# A nanobody against the sulfur carrier subunit of molybdopterin synthase

The surface this nanobody covers has three parts: a hydrophobic patch formed by β-strands, a loop with two glutamates beside a tyrosine, and a C-terminal tail ending in two glycines. It belongs to the molybdopterin synthase sulfur carrier subunit from Bacillales.

Target sequence: MIRVLYFAGLRDLTGKPEEIIDRREWTVQGFMDWAKATYPEFGDKTVFVAINEEYARPDDVIQAGDTVAMIPPVSGG

Starting nanobody: QLQLVESGGGLVQAGGSMRLSCAASRNLGPFSVGWHRQAPGKQRELVAKIVGDSTDYADSVKGRFTISRDNTKNTVYLQMNSLKVEDTAVYYCAAEDKYFKKSYWGQGTQVTVSS

Structure prediction before any mutation:
């Protein structure tokens, strides 16, 4: 099981603060592709992925038991 | 793990200009990035900060210093114009992640302004 957290405006975009996904292993890129297919409003928006509070690259691997965060770019106002 | 490396410091005459660079080991999009300075015997002070497209400056440098970034190079710059002797300090780049409450600091680059 992988726990996904959505931060800031991404919570509104997905309609939820978090969800559990029944997978054992996933590349970050594969997860991003799934998220864009599942929530089309992601579109081509820039989103950052962190695994267990460490920002990750697209070819990093998410493991079962990991917490994955989706984070938008920070804005100053 | 984010690493920051400052460069571009050195000796410059008063009234001159200098550009500092802060090269990051990864994309800075999730971070607020700032330049700080510490003169001998003084407390470290924030000089300039960039968060997204928003910038903010210390009163002592407004109109003279400009912070900017190039996301294609993971680099933040500090353009310093009309330099004064009192701008002499070690300049540090720092990045802050508000979601995970982590801060990252470079090793600093010396700027010396001579009259």
């Amino acid at each position: 099981m992988i726990r996904v957290l959505y931060f800031a405006g991404l919570r509104d975009l997905t309609g939820k603060p978090e969800e559990i996904i029944d997978r054992r292993e996933w590349t970050v890129q594969g997860f991003m592709d799934w998220a864009k297919a599942t929530y089309p409003e992601f579109g081509d928006k820039t989103v950052f992925v962190a695994i267990n509070e460490e920002y990750a690259r697209p070819d990093d691997v998410i493991q079962a038991g990991d917490t994955v965060a989706m984070i938008p770019p920070v804005s100053g106002g | 793990q984010l690493q920051l490396v400052e460069s571009g410091g050195g000796l410059v005459q008063a009234g001159g200009s200098m550009r500092l660079s802060c090269a990051a080991s990864r994309n800075l999009g999730p971070f607020s990035v700032g330049w700080h300075r510490q003169a001998p015997g003084k407390q470290r002070e924030l000089v300039a900060k960039i968060v997204g497209d928003s910038t903010d400056y210390a009163d002592s440098v407004k109109g003279r210093f400009t912070i900017s970034r190039d996301n294609t190079k993971n680099t933040v710059y500090l353009q310093m114009n009309s330099l004064k002797v009192e701008d002499t300090a070690v300049y540090y780049c720092a990045a802050e992640d508000k979601y995970f409450k982590k801060s990252y600091w470079g090793q600093g680059t010396q700027v010396t302004v001579s009259s």

All structures and binding changes described here are computed predictions, not measurements. Residues are numbered sequentially along each chain, without an antibody numbering scheme.

At the start, the binder's CDR1 lies against target Phe48 and Tyr55, and CDR2 meets the tail at Val74 and Gly76. CDR3 covers target Phe7, Ala50 and Ile71 and reaches Glu53, Glu54 and Tyr55. Each design is made from the current lead, the best so far, which is initially the starting nanobody.

## The target's tail and the nearby aromatic rings

Does V51F leave predicted binding unchanged? No, it goes down. In CDR2, Val51 rests against target Val74 and Gly76 and shares a backbone hydrogen bond with Gly76. With phenylalanine, the binder cannot be placed reliably, so its new contacts are unknown. The ring may be too large for a spot where the two backbones come so close.

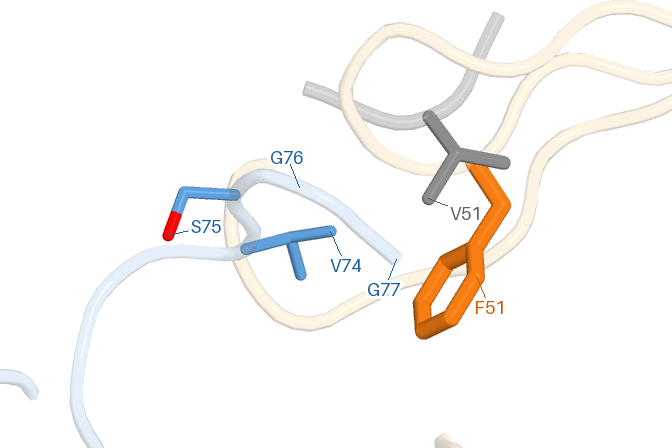
V51F is shown by target Val74 through Gly77, with the old side chain gray, the new one orange and the target's residues blue. Throughout, dashed lines are the polar contacts of just the one model drawn; the description keeps to bonds found in a majority of the models.

Does G29K leave the binder's predicted affinity intact? No, affinity drops. Gly29 in CDR1 forms a backbone hydrogen bond with target Val74, and the mutant has no dependable modelled complex. Glycine takes little room and allows unusual backbone angles, and either property could matter in this loop.

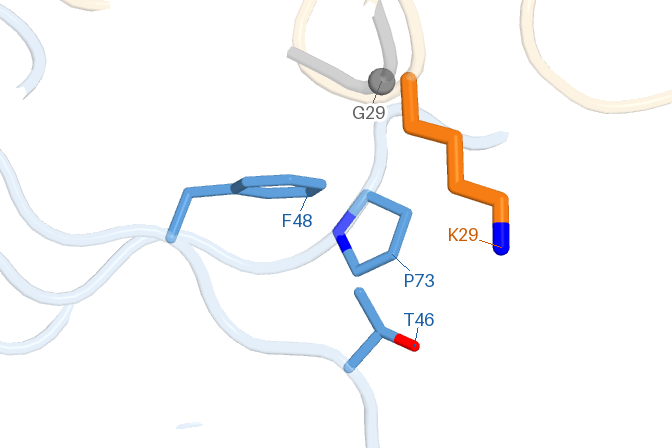
G29K is shown with target Thr46, Phe48 and Pro73.

Would dropping P30I from the panel mean missing a better binder? No, predicted binding declines. Pro30 in CDR1 sits against target Phe48 and Tyr55, while the isoleucine design's position is uncertain. Isoleucine is also nonpolar, which suggests that proline offers something more, perhaps a stiffer loop or a compact ring that suits aromatic faces.

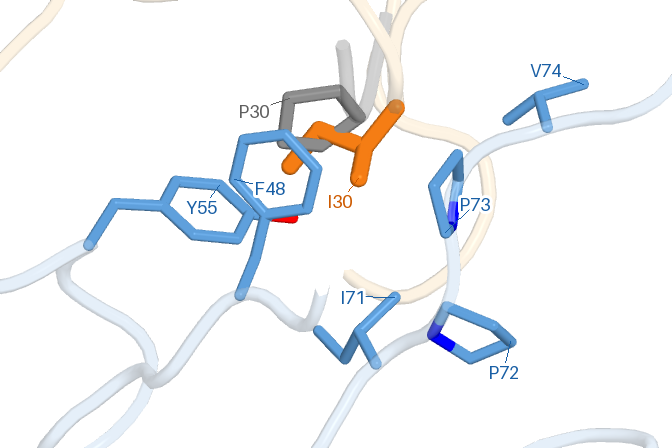
P30I is shown with target Phe48, Tyr55 and Ile71 through Val74.

Does V51W+Y99R leave binding unchanged? No, computed binding goes down. Binder Val51 contacts the tail, and Tyr99 in CDR3 lies on target Phe7 and Ile71. No trustworthy arrangement emerges once both are replaced. Tryptophan may crowd the tail, and arginine brings charge to a nonpolar patch, but their effects cannot be separated here.

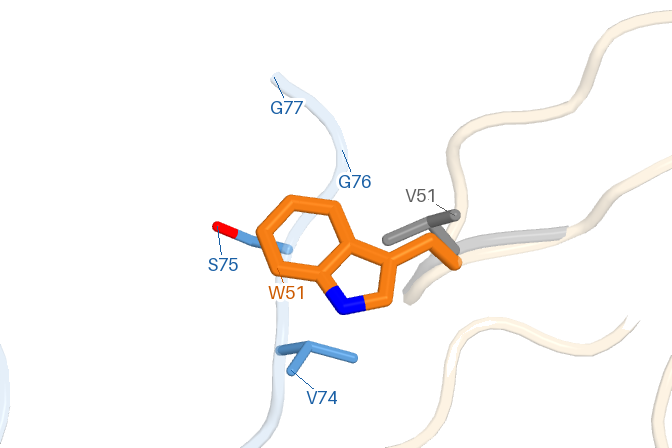
V51W, with the variant laid onto the earlier design's pose, is shown by target Val74 through Gly77.

Does S54L leave affinity intact? Yes, predicted affinity is about the same. Ser54 in CDR2 touches target Gly76, and leucine extends that contact to Gly77. Elsewhere, binder Arg26 loses its hydrogen bond to the backbone of target Tyr55. These changes may cancel, or two glycines may simply offer leucine little to bury. The starting nanobody remains the current lead.

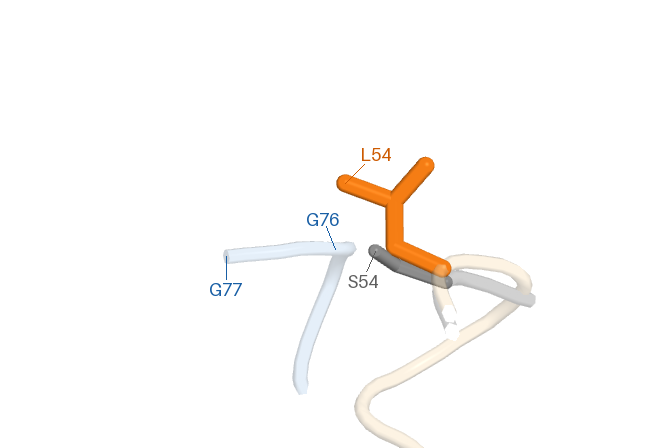
S54L is shown with target Gly76 and Gly77.

## The acidic loop and the strands beside it

Would leaving out N27V mean missing a better binder? Yes, it is predicted to bind better, and it becomes the current lead. In CDR1, Asn27 touches target Phe48, whereas valine lies against Tyr55, Ala56 and Arg57. Binder Arg26 also gains a salt bridge with target Glu54.

Hydrogen bonds to the target's backbone are lost: from Arg26 to Tyr55, from Gly29 to Val74, and from Lys102 to Glu53. The new packing and charge pairing apparently outweigh them, so a lost hydrogen bond need not mean a weaker design.

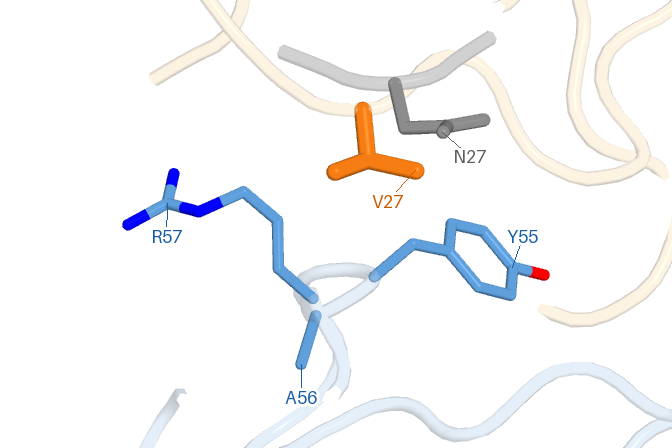
N27V, with the old binder laid onto the new pose, is shown by target Tyr55, Ala56 and Arg57.

Does K102S leave binding unchanged? No, modelled binding goes down. In the current lead, Lys102 of CDR3 pairs with target Glu53, but serine makes no lasting contact. Binder Phe100 also loses touch with target Ala69. A short, neutral side chain probably lacks both the reach and the charge to engage the acidic loop.

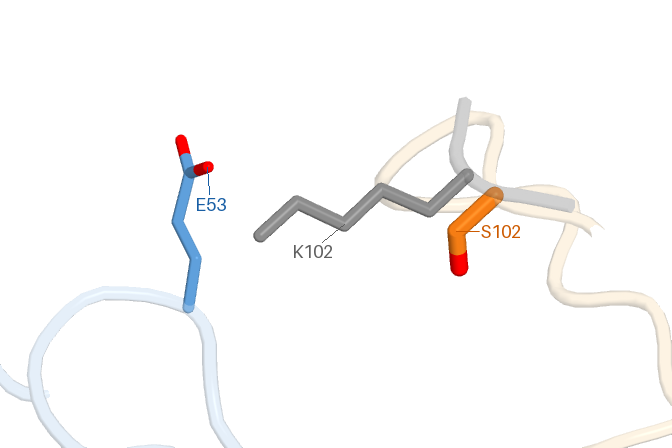
K102S is shown with target Glu53.

Does K98Y+F100Y leave affinity where it is? No, predicted affinity increases, and both CDR3 mutations join N27V in the current lead. Lys98 has no consistent partner, while Tyr98 rests on target Val74. Tyr100 keeps the phenylalanine's contacts with target Phe7, Ala50, Glu53, Tyr55 and Ile71, though not Ala69.

Between them, binder Tyr99 gains contact with target Val74 and a hydrogen bond to the backbone of Pro72. A firmer hold on the base of the tail could explain the gain, but neither mutation can be credited alone.

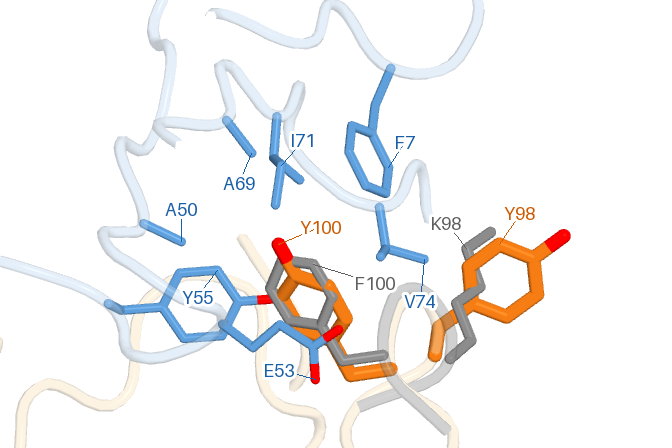
K98Y+F100Y is shown with target Phe7, Ala50, Glu53, Tyr55, Ala69, Ile71 and Val74.

Would dropping R26K+K102R mean missing a better binder? Yes, predicted binding improves, and the pair is carried into the current lead. Binder Lys26 keeps the salt bridge to target Glu54, without arginine's additional packing. Binder Lys102, whose contacts vary between predictions, only grazes target Glu53 here. Arg102 forms a hydrogen bond to that residue's backbone and a salt bridge with Glu54, while binder Val27 loses contact with target Ala56.

Arginine's broad guanidinium group can serve several acceptors at once. That is a plausible source of the gain, although the two swaps are not tested apart.

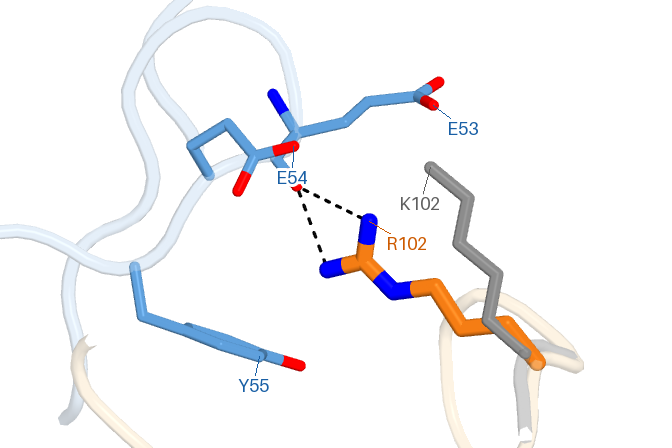
K102R is shown with target Glu53, Glu54 and Tyr55.

## The hydrophobic patch and target Tyr55

Does Y99M leave binding unchanged? No, predicted binding falls sharply. Binder Tyr99 spans target Phe7, Ile71, Pro72 and Val74 and hydrogen-bonds to the Pro72 backbone. Methionine retains only Phe7 and Ile71, and binder Tyr100 loses its own contact with Phe7. A flexible nonpolar chain seems unable to link the patch to the tail as tyrosine does.

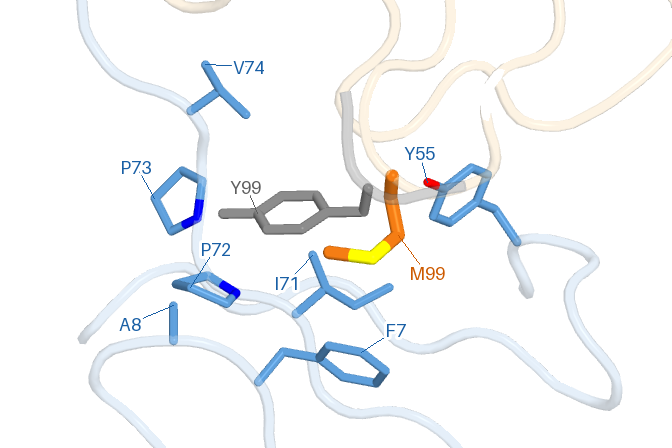
Y99M is shown with target Phe7, Ala8, Tyr55 and Ile71 through Val74.

Does D97F+R102K leave affinity intact? No, computed affinity drops a long way. In CDR3, Asp97 both touches and hydrogen-bonds to target Tyr55, while Arg102 holds Glu53 and Glu54. The double mutant cannot be positioned with confidence. Phenylalanine's side chain cannot make aspartate's hydrogen bond, and lysine may hold the acidic loop less well, so either mutation or both could be responsible.

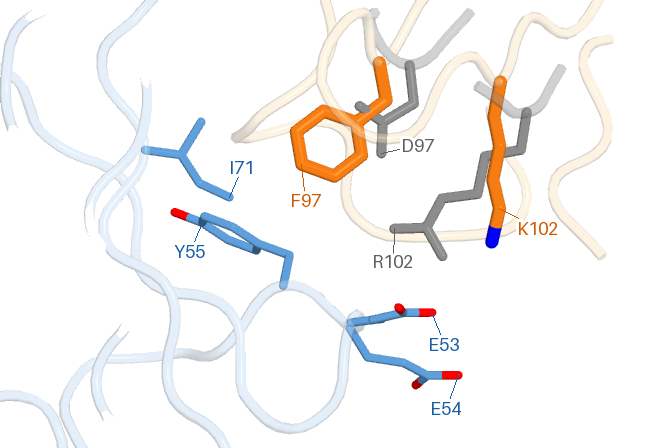
D97F+R102K is shown with target Glu53, Glu54, Tyr55 and Ile71.

Would setting Y99F aside mean missing a better binder? No, predicted binding declines steeply. The mutation removes only a hydroxyl, yet the ring loses contact with target Phe7 and Pro72, along with the hydrogen bond, and keeps just Ile71 and Val74. Binder Tyr98 also parts from target Val74, and Tyr100 from Phe7. The hydroxyl may therefore help seat this whole stretch of CDR3.

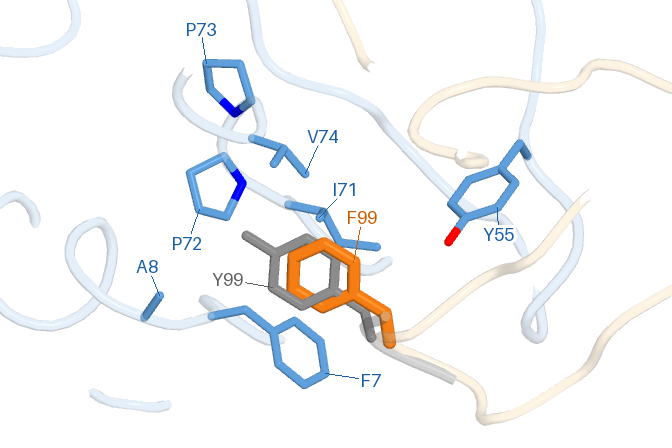
Y99F is shown with target Phe7, Ala8, Tyr55 and Ile71 through Val74.

Does G29M leave binding unchanged? No, it is predicted to go down. Gly29 in CDR1 now only brushes target Phe48 and Tyr55, and methionine makes fuller contact with Phe48, so the contacts do not explain the loss. Since lysine also fares worse here, the loop may depend on glycine's small size or backbone freedom.

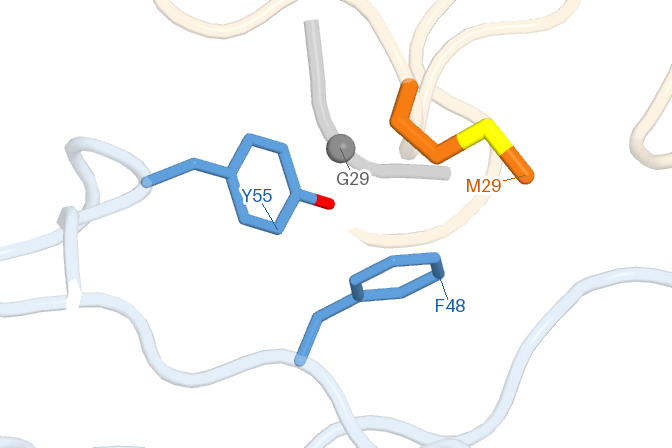
G29M is shown with target Phe48 and Tyr55.

Does Y99N leave affinity intact? No, predicted affinity drops, though less than with methionine or phenylalanine. Asparagine keeps contact with target Phe7 and Ile71 but gives up Pro72 and Val74, and binder Tyr98 loses Val74 too. A new hydrogen bond from Asn99 to target Tyr55 may partly make up for the lost one to Pro72.

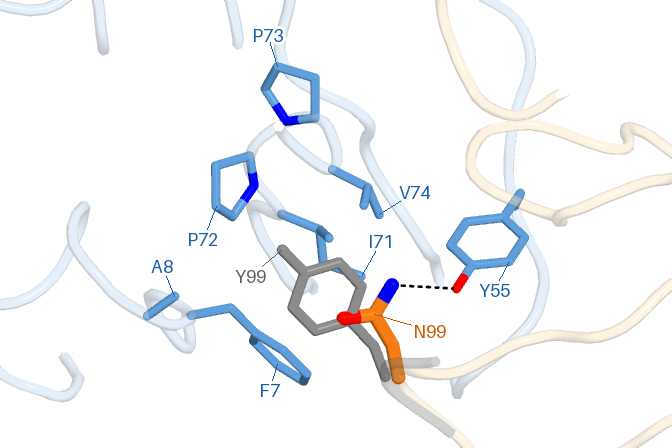
Y99N is shown with target Phe7, Ala8, Tyr55 and Ile71 through Val74.

Would dropping L28Y+Y99E mean missing a better binder? No, expected binding is far weaker. Leu28 in CDR1 has only a glancing contact with target Tyr55, whereas Tyr99 bridges the patch and the tail. The mutant complex is too uncertain to read. Glutamate on a nonpolar surface is a likely liability, in keeping with the other losses at position 99, but Tyr28 may contribute.

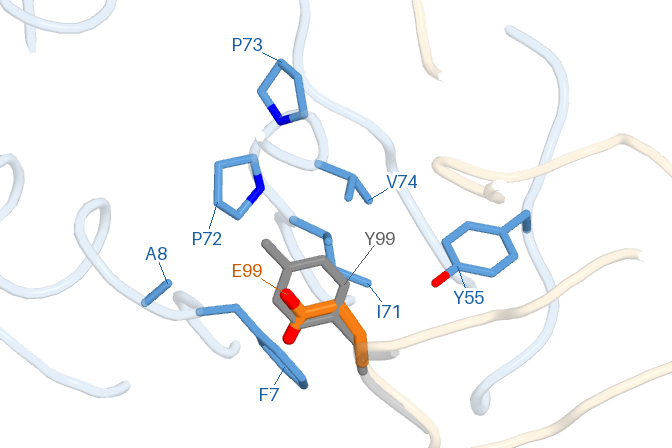
Y99E is shown with target Phe7, Ala8, Tyr55 and Ile71 through Val74.

Does Y100H leave binding unchanged? No, modelled binding goes down greatly. Binder Tyr100 sits among target Phe7, Ala50, Glu53, Tyr55 and Ile71, and with histidine no reliable placement is found. The smaller, more polar ring probably fills this largely hydrophobic site poorly.

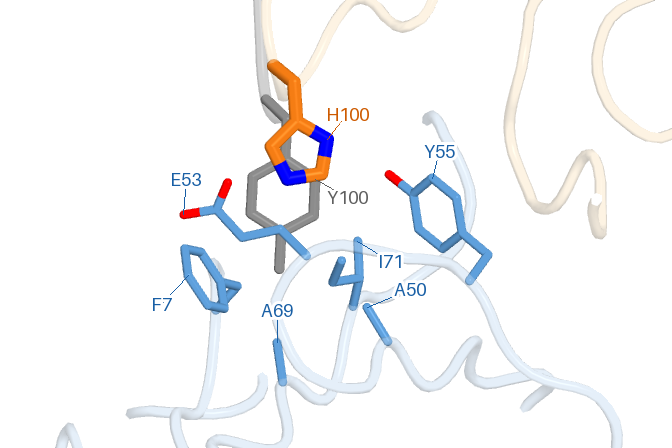
Y100H is shown with target Phe7, Ala50, Glu53, Tyr55, Ala69 and Ile71.

Does S54D+Y99F leave affinity intact? No, predicted affinity drops heavily. In CDR2, Asp54 keeps serine's contact with target Gly76 and adds a hydrogen bond to its backbone. Phe99 this time retains the tyrosine's packing partners, but the hydrogen bond to target Pro72 is gone, and binder Tyr98 again loses Val74. Y99F alone causes a large loss, and S54D does not rescue it, which again points to the missing hydroxyl.

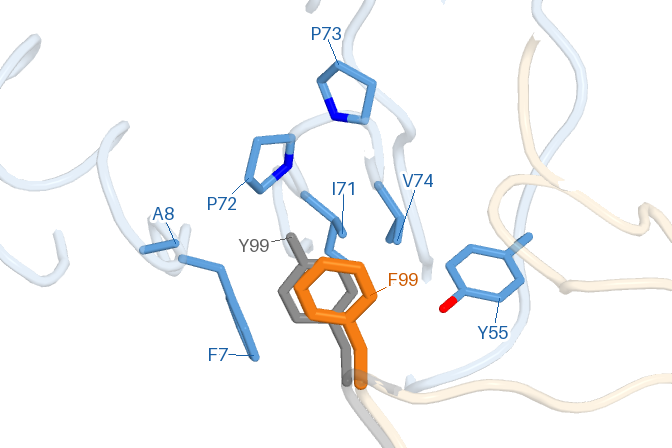
The Y99F mutation of this pair is shown with target Phe7, Ala8, Tyr55 and Ile71 through Val74.

## The whole interface

The best design overall is R26K+N27V+K98Y+F100Y+K102R. It is predicted to bind far better than the starting nanobody, and its interface is modelled with confidence.

Final sequence: QLQLVESGGGLVQAGGSMRLSCAASKVLGPFSVGWHRQAPGKQRELVAKIVGDSTDYADSVKGRFTISRDNTKNTVYLQMNSLKVEDTAVYYCAAEDYYYKRSYWGQGTQVTVSS

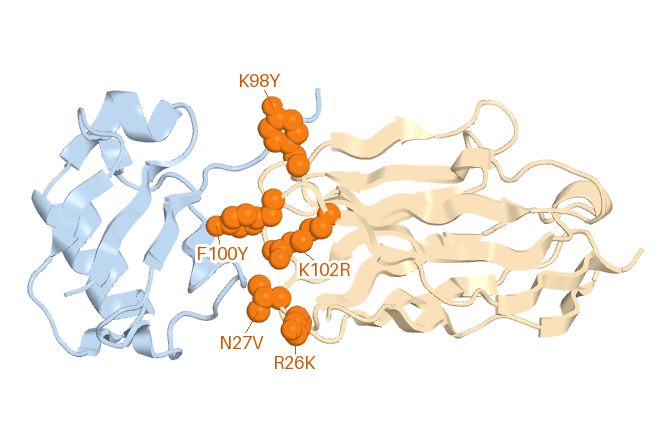
The whole final complex is shown with the target pale blue, the binder pale orange and the side chains that differ from the start as orange spheres.

The predictions favor an aromatic CDR3 over the target's hydrophobic patch and the base of its tail. The clearest preference is for tyrosine at binder position 99, where it combines packing with a hydrogen bond to the Pro72 backbone. Position 100 suits a large aromatic ring among target Phe7, Ala50, Tyr55 and Ile71. On the binder, Tyr98 adds contact with target Val74 and Asp97 hydrogen-bonds to Tyr55, though neither is tested alone.

Facing target Glu53 and Glu54, the favored side chains are long and positive, with lysine at binder position 26 and arginine at 102 the best pairing tried. In CDR1, the predictions prefer valine at 27, glycine at 29 and proline at 30, with the untested Phe31 also lying on target Tyr55. In CDR2, compact Val51 suits the tail, while position 54 accepts leucine without benefit.

The predictions argue against bulky rings at binder position 51, long side chains at 29, isoleucine at 30, histidine at 100 and serine at 102. Above all, they favor keeping Tyr99, where even the closely related phenylalanine brings a large loss in computed binding.